# Mutating a nanobody at the surface of a thioesterase

The thioesterase surface covered by this nanobody centered on a loop and short helix near the target's N-terminus, flanked by basic side chains on a strand and by a helix near the C-terminus.

Target sequence: MTIDISNPSDPSEWTVSTDITVNWGDMDALGHVNHSVFATWMETARMMYFTKVGMMEIYENSNIGPILARIEVDYKFPIVYPDVVKVRTSVSRIGNSSFDMAYQISSLAKEGEVAAVGKVVGVLVDYDTGKPIPIPDELRNSIIEFEGGNISD

Starting nanobody: EVQLLESGGGEVQPGGSLRLSCAASGFTFSDDYMSWYRQAPGKQREWVSTIDDDGSKYYAESVKGRFTISRDNAKNTLYLQMSSLRAEDTAVYYCARARTEKIRNGRRGGNKVWGQGTLVTVKP

Computed backbone of the complex, before any changes:
């Protein structure tokens, strides 16, 4: 299945999903969760993904790891306390040194209505040099297998 | 053995309504994601709607506001209430089940299990 970051897609096709409790303190003075908190929720799901595919093991062993180049979020409606959000992510594209991750954030208080969709662009870098490097075949193949072969190189 | 049996398809005029049902057996119905997909002649199967194990409801943009998914866990039955039907909604509609283990906890999931389908025809 191809994930369209502009619109909701079948939640059963996302490879990582996590539930995050909305805290009272996530809200700002305007009475809803501040837009920046969504990025933190996305980060939580992204780290789960990276752990599952072996990205964090590579970083620990070789100082090669991800850095974000871009984050995009389309907000559909505000989230308020109390709530639980379901944050879903998958890799939607793999390039030479870069990859895209799609996101869907839904509100349990609104019976699963999608509150935001998003995309990040990550780049694999060698932290010793600060330069992008090609995604090693081991990691590339792990991601492709984790996504069930739905991503072309 | 997992079995899914769709019913409720038929012919309807544009603007009309139909309710599809999917009787499920062979698994713990309440634990899994249940979905509707559809396939028009000569086209790829496309997602219509999903209801997850906690009752959250998701819709493809092309049907949002016109279709309502629901489940009755006591009867092991998935429903799709379709309204404001259009010619482009003509398709075979399939019920599908996905194990929650695929997407809970970040595990790789199994393949979906599909029903045989029920035909919906919206007359021109």
């Amino acid at each position: 299945m191809t994930i369209d970051i502009s619109n909701p897609s079948d939640p059963s096709e996302w490879t990582v999903s996590t539930d995050i409790t909305v805290n009272w303190g996530d809200m700002d003075a305007l009475g809803h969760v501040n837009h920046s908190v969504f990025a933190t929720w996305m980060e939580t799901a992204r780290m789960m993904y990276f752990t599952k595919v072996g990205m964090m093991e590579i970083y620990e062993n070789s100082n090669i790891g991800p850095i974000l180049a871009r984050i995009e979020v389309d907000y559909k409606f505000p989230i308020v306390y109390p709530d639980v959000v379901k944050v879903r992510t998958s890799v939607s594209r793999i390039g030479n040194s870069s990859f895209d991750m799609a996101y869907q954030i839904s509100s349990l208080a609104k019976e699963g209505e999608v509150a935001a969709v998003g995309k990040v662009v990550g780049v694999l870098v060698d932290y010793d040099t600060g330069k992008p490097i090609p995604i090693p075949d081991e990691l590339r193949n792990s991601i492709i297998e984790f996504e069930g072969g739905n991503i072309s190189d | 053995e997992v079995q899914l049996l769709e019913s409720g398809g038929g012919e309807v005029q544009p603007g009309g309504s139909l309710r599809l049902s999917c009787a499920a057996s062979g698994f713990t119905f309440s634990d899994d994601y249940m979905s509707w997909y559809r396939q028009a002649p000569g086209k790829q199967r496309e997602w219509v709607s999903t209801i997850d194990d906690d009752g959250s409801k998701y819709y493809a943009e092309s049907v949002k506001g016109r279709f309502t998914i629901s489940r009755d866990n006591a009867k092991n039955t998935l429903y799709l209430q379709m309204s404001s039907l259009r010619a482009e909604d003509t398709a075979v509609y399939y019920c599908a089940r996905a194990r929650t283990e695929k997407i809970r906890n970040g595990r790789r999931g199994g393949n979906k299990v599909w029903g045989q389908g029920t035909l919906v025809t919206v007359k021109p």

Residues were numbered sequentially along each chain, without an antibody scheme. Nothing was measured: all structures and outcomes were computed predictions.

At the start, the nanobody's Tyr33, Tyr37, Trp47, Thr50, Tyr58 and Lys112 surrounded the target's Ser9 to Glu13, while its Arg108 reached the target's Phe146. Each candidate was made from, and compared with, the template, meaning the best design up to that point.

## Thr50Tyr

The Thr50Tyr candidate was predicted to bind far more weakly than the template. In CDR2, threonine had hydrogen-bonded to the target's Asp10 and rested against Pro11. The mutant could not be placed reliably, perhaps because a ring was too large for that space.

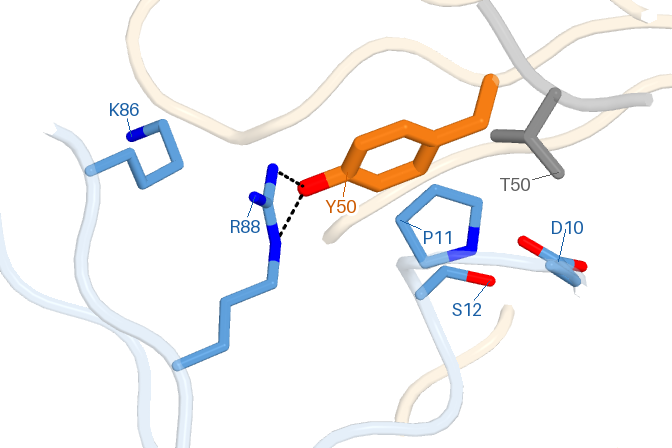
Thr50Tyr, with the old side chain in gray, the new one in orange, and target residues including Asp10, Pro11 and Ser12 in blue. In every panel, a dashed line is a polar contact in that particular model; a bond that most other predictions lack is treated as absent in the text.

## Gly109Ile

Gly109Ile moved predicted binding sharply upward. This CDR3 glycine had made no lasting contact, whereas isoleucine lay against the target's Ser12 and formed a backbone hydrogen bond with Thr15. The nanobody shifted, gaining hydrogen bonds from its Tyr37, Asn105 and Arg107 to the target's Glu13, Thr18 and Ser17, respectively. Beta-branched residues favor extended backbones, which may have helped CDR3 pair with the target's strand. This candidate became the template.

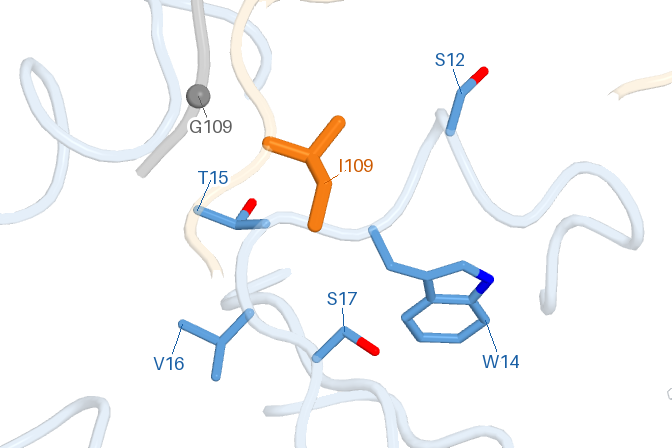
Gly109Ile beside target residues Ser12 and Trp14 to Ser17, with the old binder laid onto the new pose.

## Ala98Gln

With Ala98Gln introduced, modelled affinity fell steeply. The CDR3 alanine had only grazed the target's Ser12, while glutamine pressed against it and bonded to its backbone. Despite other new contacts, the nanobody's Thr50 and Tyr37 lost their hydrogen bonds to the target's Asp10 and Glu13, suggesting that the longer side chain disturbed its neighbors.

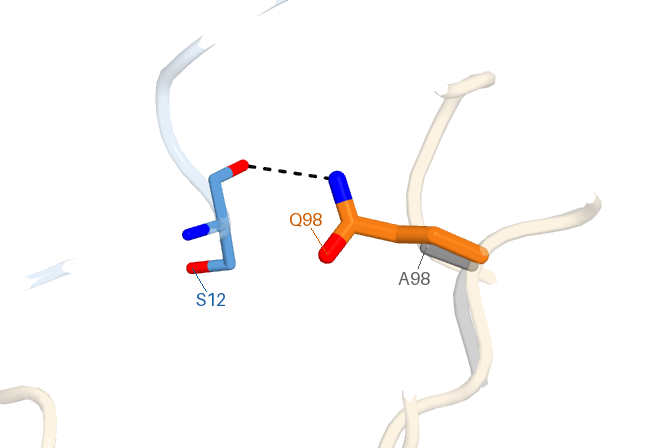
Ala98Gln beside the target's Ser12.

## Lys112Asn

The Lys112Asn candidate was expected to bind much less tightly than the template. This CDR3 lysine had formed salt bridges with the target's Asp10 and Glu13 and a hydrogen bond with Ser12. Asparagine, shorter and neutral, merely brushed Ser12, so lost charge pairing was the likely cause.

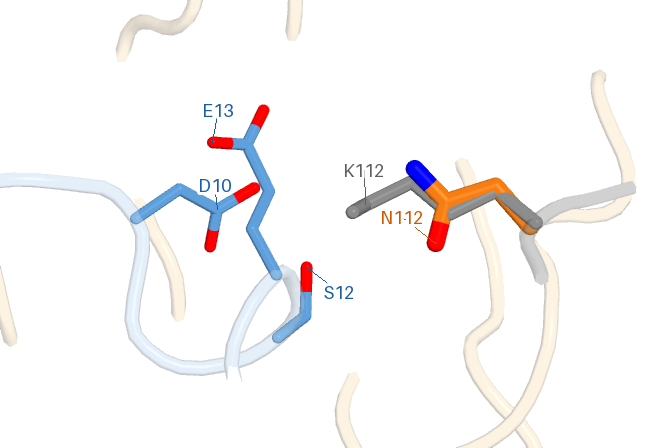
Lys112Asn with the target's Asp10, Ser12 and Glu13.

## Arg108Lys

Arg108Lys left predicted binding about level and was not kept. Like arginine, lysine at this CDR3 position lay against the target's Phe146 and hydrogen-bonded to its backbone. It also touched the target's Thr15, but one long cation apparently served as well as the other.

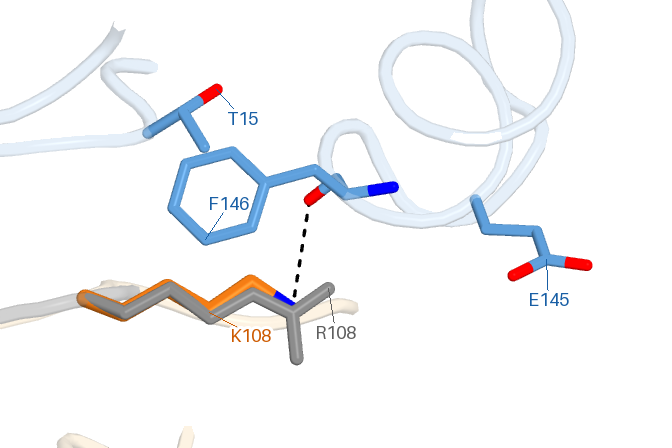
Arg108Lys near the target's Thr15, Glu145 and Phe146.

## Lys112Pro

With Lys112Pro in place, computed affinity dropped sharply, and no dependable binding arrangement emerged. Proline could not supply lysine's salt bridges to the target's Asp10 and Glu13, and its ring may also have distorted the CDR3 backbone.

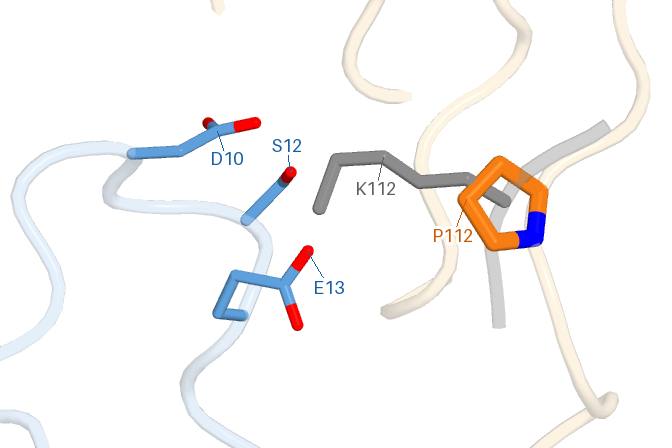
Lys112Pro with the target's Asp10, Ser12 and Glu13.

## Ser35Arg

The Ser35Arg candidate was predicted to bind far more weakly than the template. The CDR1 serine had sat just within reach of the target's Asp10 and Ser12. The mutant's placement was uncertain, possibly because a long, charged side chain could not fit there even with an acid nearby.

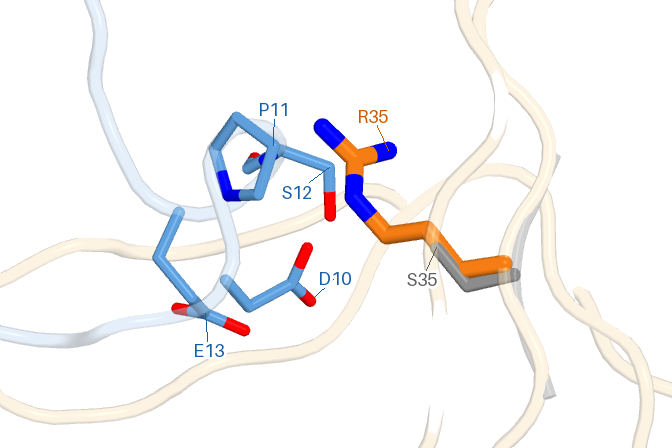
Ser35Arg laid onto the earlier design's pose, beside target residues Asp10 to Glu13.

## Lys102Arg

Lys102Arg sent predicted binding steeply downward. The CDR3 lysine had no persistent target contact, and arginine preserved its charge, yet the candidate found no reliable position on the target. The contacts did not explain this result.

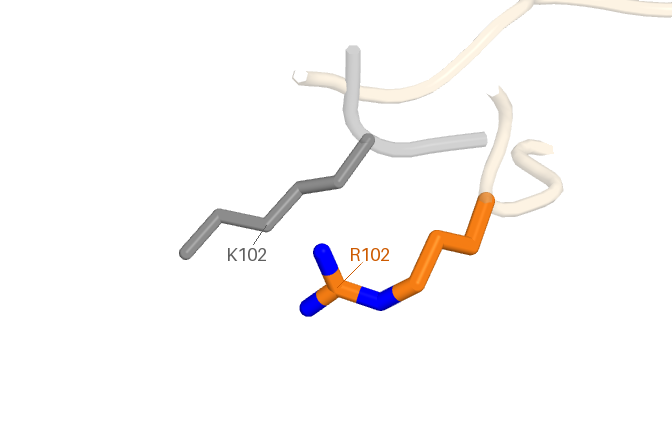
Lys102Arg laid onto the earlier design's pose, with no target residue close enough to draw.

## Thr50Phe

With Thr50Phe introduced, modelled affinity fell far below the template's, and the complex could not be modelled with confidence. Phenylalanine lacked the hydroxyl that had bonded to the target's Asp10. Since tyrosine carried a hydroxyl and also fared badly, aromatic bulk seemed the shared problem.

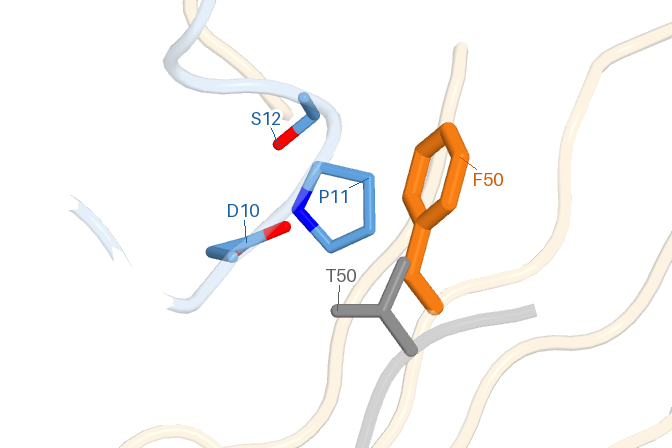
Thr50Phe beside the target's Asp10, Pro11 and Ser12.

## Arg108Phe

The Arg108Phe candidate was predicted to bind more strongly than the template and replaced it. Phenylalanine gave up the hydrogen bond to the target's Phe146 backbone but nestled among Val16, Met48, Lys52 and Phe146. This largely nonpolar patch probably suited a ring better than a charged group. Among other changes, the nanobody's Glu101 gained a salt bridge to the target's Lys52, while its Lys64 lost one to the target's Glu113.

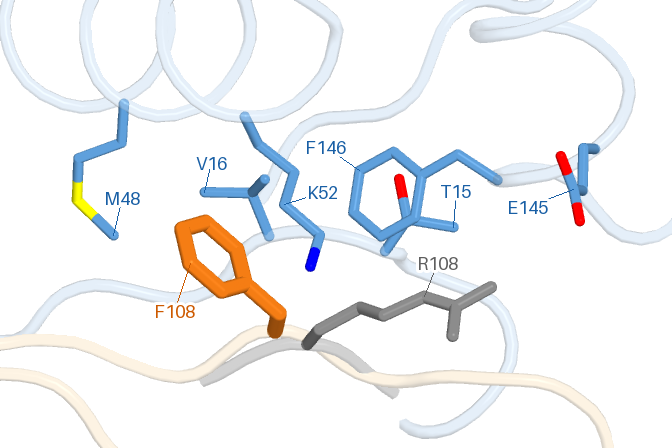
Arg108Phe among target residues including Val16, Met48, Lys52 and Phe146.

## Tyr33Gln

Tyr33Gln pushed predicted binding sharply downward. The CDR1 tyrosine had covered the target's Pro11 and Ser12, but glutamine retained only Ser12. The nanobody shifted and made new contacts, while its Thr50 and Tyr37 lost hydrogen bonds to the target's Asp10 and Glu13. Aromatic rings pack well against proline, and this one may have steadied the whole arrangement.

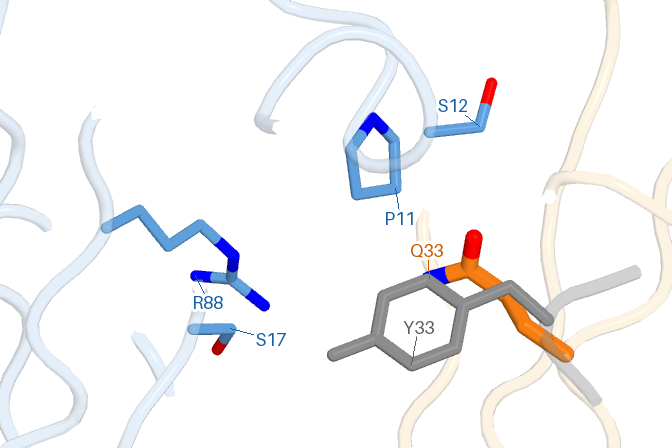
Tyr33Gln with the target's Pro11, Ser12, Ser17 and Arg88.

## Gly106Thr

With Gly106Thr introduced, computed affinity rose. The CDR3 glycine had only skimmed the target's Ser17, Thr18 and Met48. Threonine hydrogen-bonded to Thr18 and leaned on Met48, its hydroxyl and methyl groups plausibly matching this mixed surface. That apparently outweighed the contacts that the nanobody's Asn105 and Ile103 lost with those same residues. The mutation joined the template.

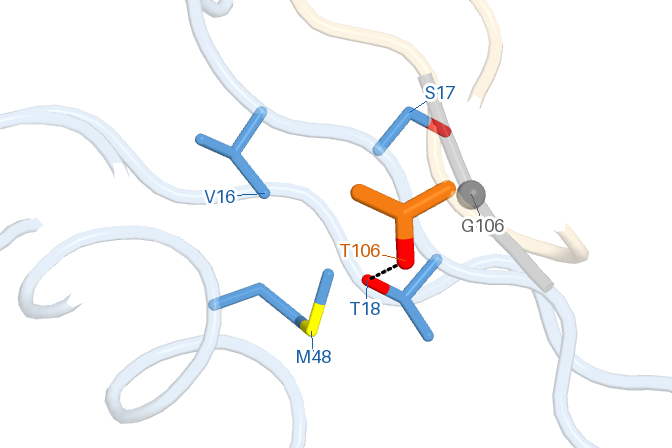
Gly106Thr beside the target's Val16, Ser17, Thr18 and Met48.

## Ser35Leu

The Ser35Leu candidate was expected to bind about as strongly as the template, which kept its serine. Leucine settled against the target's Ser12, replacing faint contacts with Asp10 and Ser12. Some added bulk was therefore tolerated, pointing to length or charge as arginine's likely difficulty.

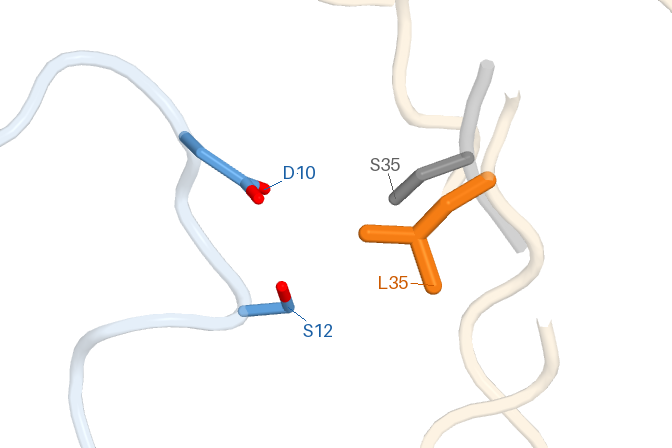
Ser35Leu near the target's Asp10 and Ser12.

## Phe108Arg

The reversion Phe108Arg moved predicted binding downward. Arginine recovered the hydrogen bond to the target's Phe146 backbone but abandoned Val16, Met48 and Lys52, and the nanobody's Glu101 lost its salt bridge. This supported the inference that packing across the patch mattered more than that hydrogen bond.

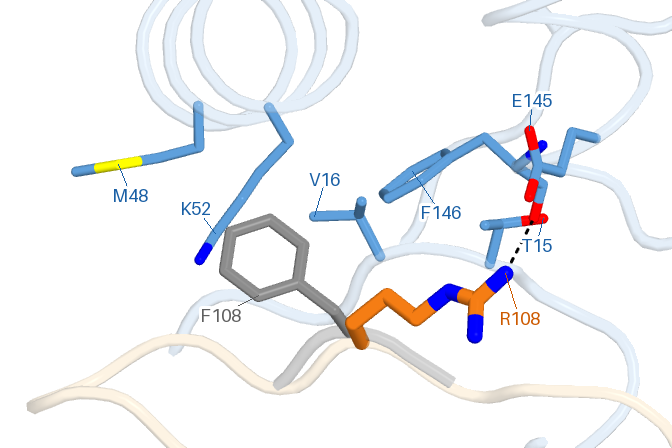
Phe108Arg among target residues including Val16, Met48, Lys52 and Phe146.

## Asn111Lys

With Asn111Lys in place, modelled affinity held roughly steady, and the template was unchanged. The CDR3 asparagine had lightly touched the target's Glu147 and Gly148. Lysine only grazed Gly148 and formed no salt bridge, so its charge seemed to add little.

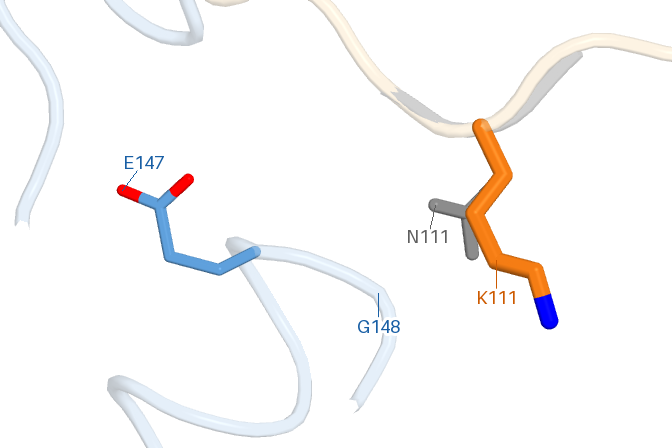
Asn111Lys near the target's Glu147 and Gly148.

## Phe108Trp

The Phe108Trp candidate was predicted to bind about as well as the template and was not adopted. Tryptophan still lay against the target's Met48, Lys52 and Phe146, trading the Val16 contact for a hydrogen bond to the Met48 backbone. Either ring appeared to satisfy the patch.

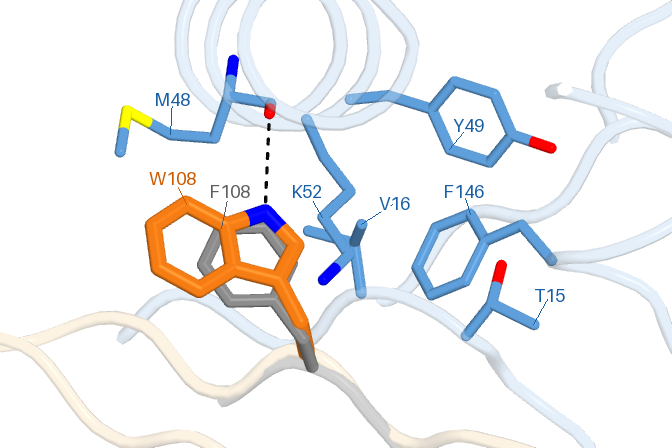
Phe108Trp among target residues including Val16, Met48, Lys52 and Phe146.

## Arg107Tyr

Arg107Tyr shifted predicted binding downward. Tyrosine preserved this CDR3 position's backbone pairing with the target's Ser17 and removed a positive charge near Lys86, but forfeited the salt bridge to Asp19. New salt bridges from the nanobody's Asp52 and Asp53 to the target's Arg88 and Lys86 apparently did not compensate, perhaps partly because Asp53 also approached the target's like-charged Asp19.

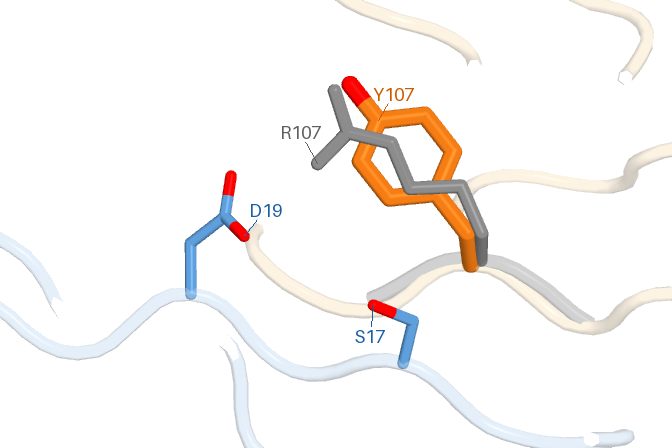
Arg107Tyr beside the target's Ser17 and Asp19.

## The resulting design

The best design combined Gly109Ile, Arg108Phe and Gly106Thr. It was predicted to bind far more strongly than the starting nanobody, with a confidently modelled interface.

Final sequence: EVQLLESGGGEVQPGGSLRLSCAASGFTFSDDYMSWYRQAPGKQREWVSTIDDDGSKYYAESVKGRFTISRDNAKNTLYLQMSSLRAEDTAVYYCARARTEKIRNTRFIGNKVWGQGTLVTVKP

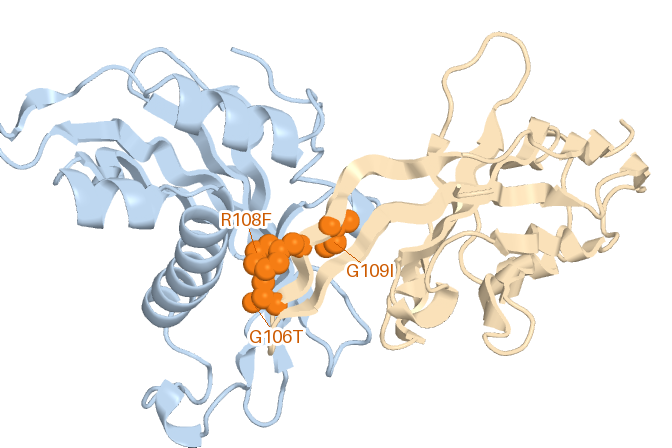
The final complex, with the target in pale blue, the nanobody in pale orange and the side chains that differ from the start as orange spheres.

## What this target wanted from a binder

Around the target's Asp10 to Glu13, the predictions favored a binder with an aromatic ring at position 33, a small hydrogen-bonding residue at 50, a compact one at 98 and a positive charge at 112.

Along the target's Thr15 to Asp19 strand, they favored backbone pairing with CDR3, supported by the binder's Ile109, Thr106 and salt-bridging Arg107. Binder position 108 did best with phenylalanine or tryptophan against the patch around the target's Met48 and Phe146.

The predictions argued against rings at binder position 50, glutamine at 33 or 98, arginine at 35 or, for unclear reasons, 102, and removing the charge at 107 or 112. Overall, they favored added packing and backbone pairing in CDR3 that left the polar network around the target's Asp10 and Glu13 in place.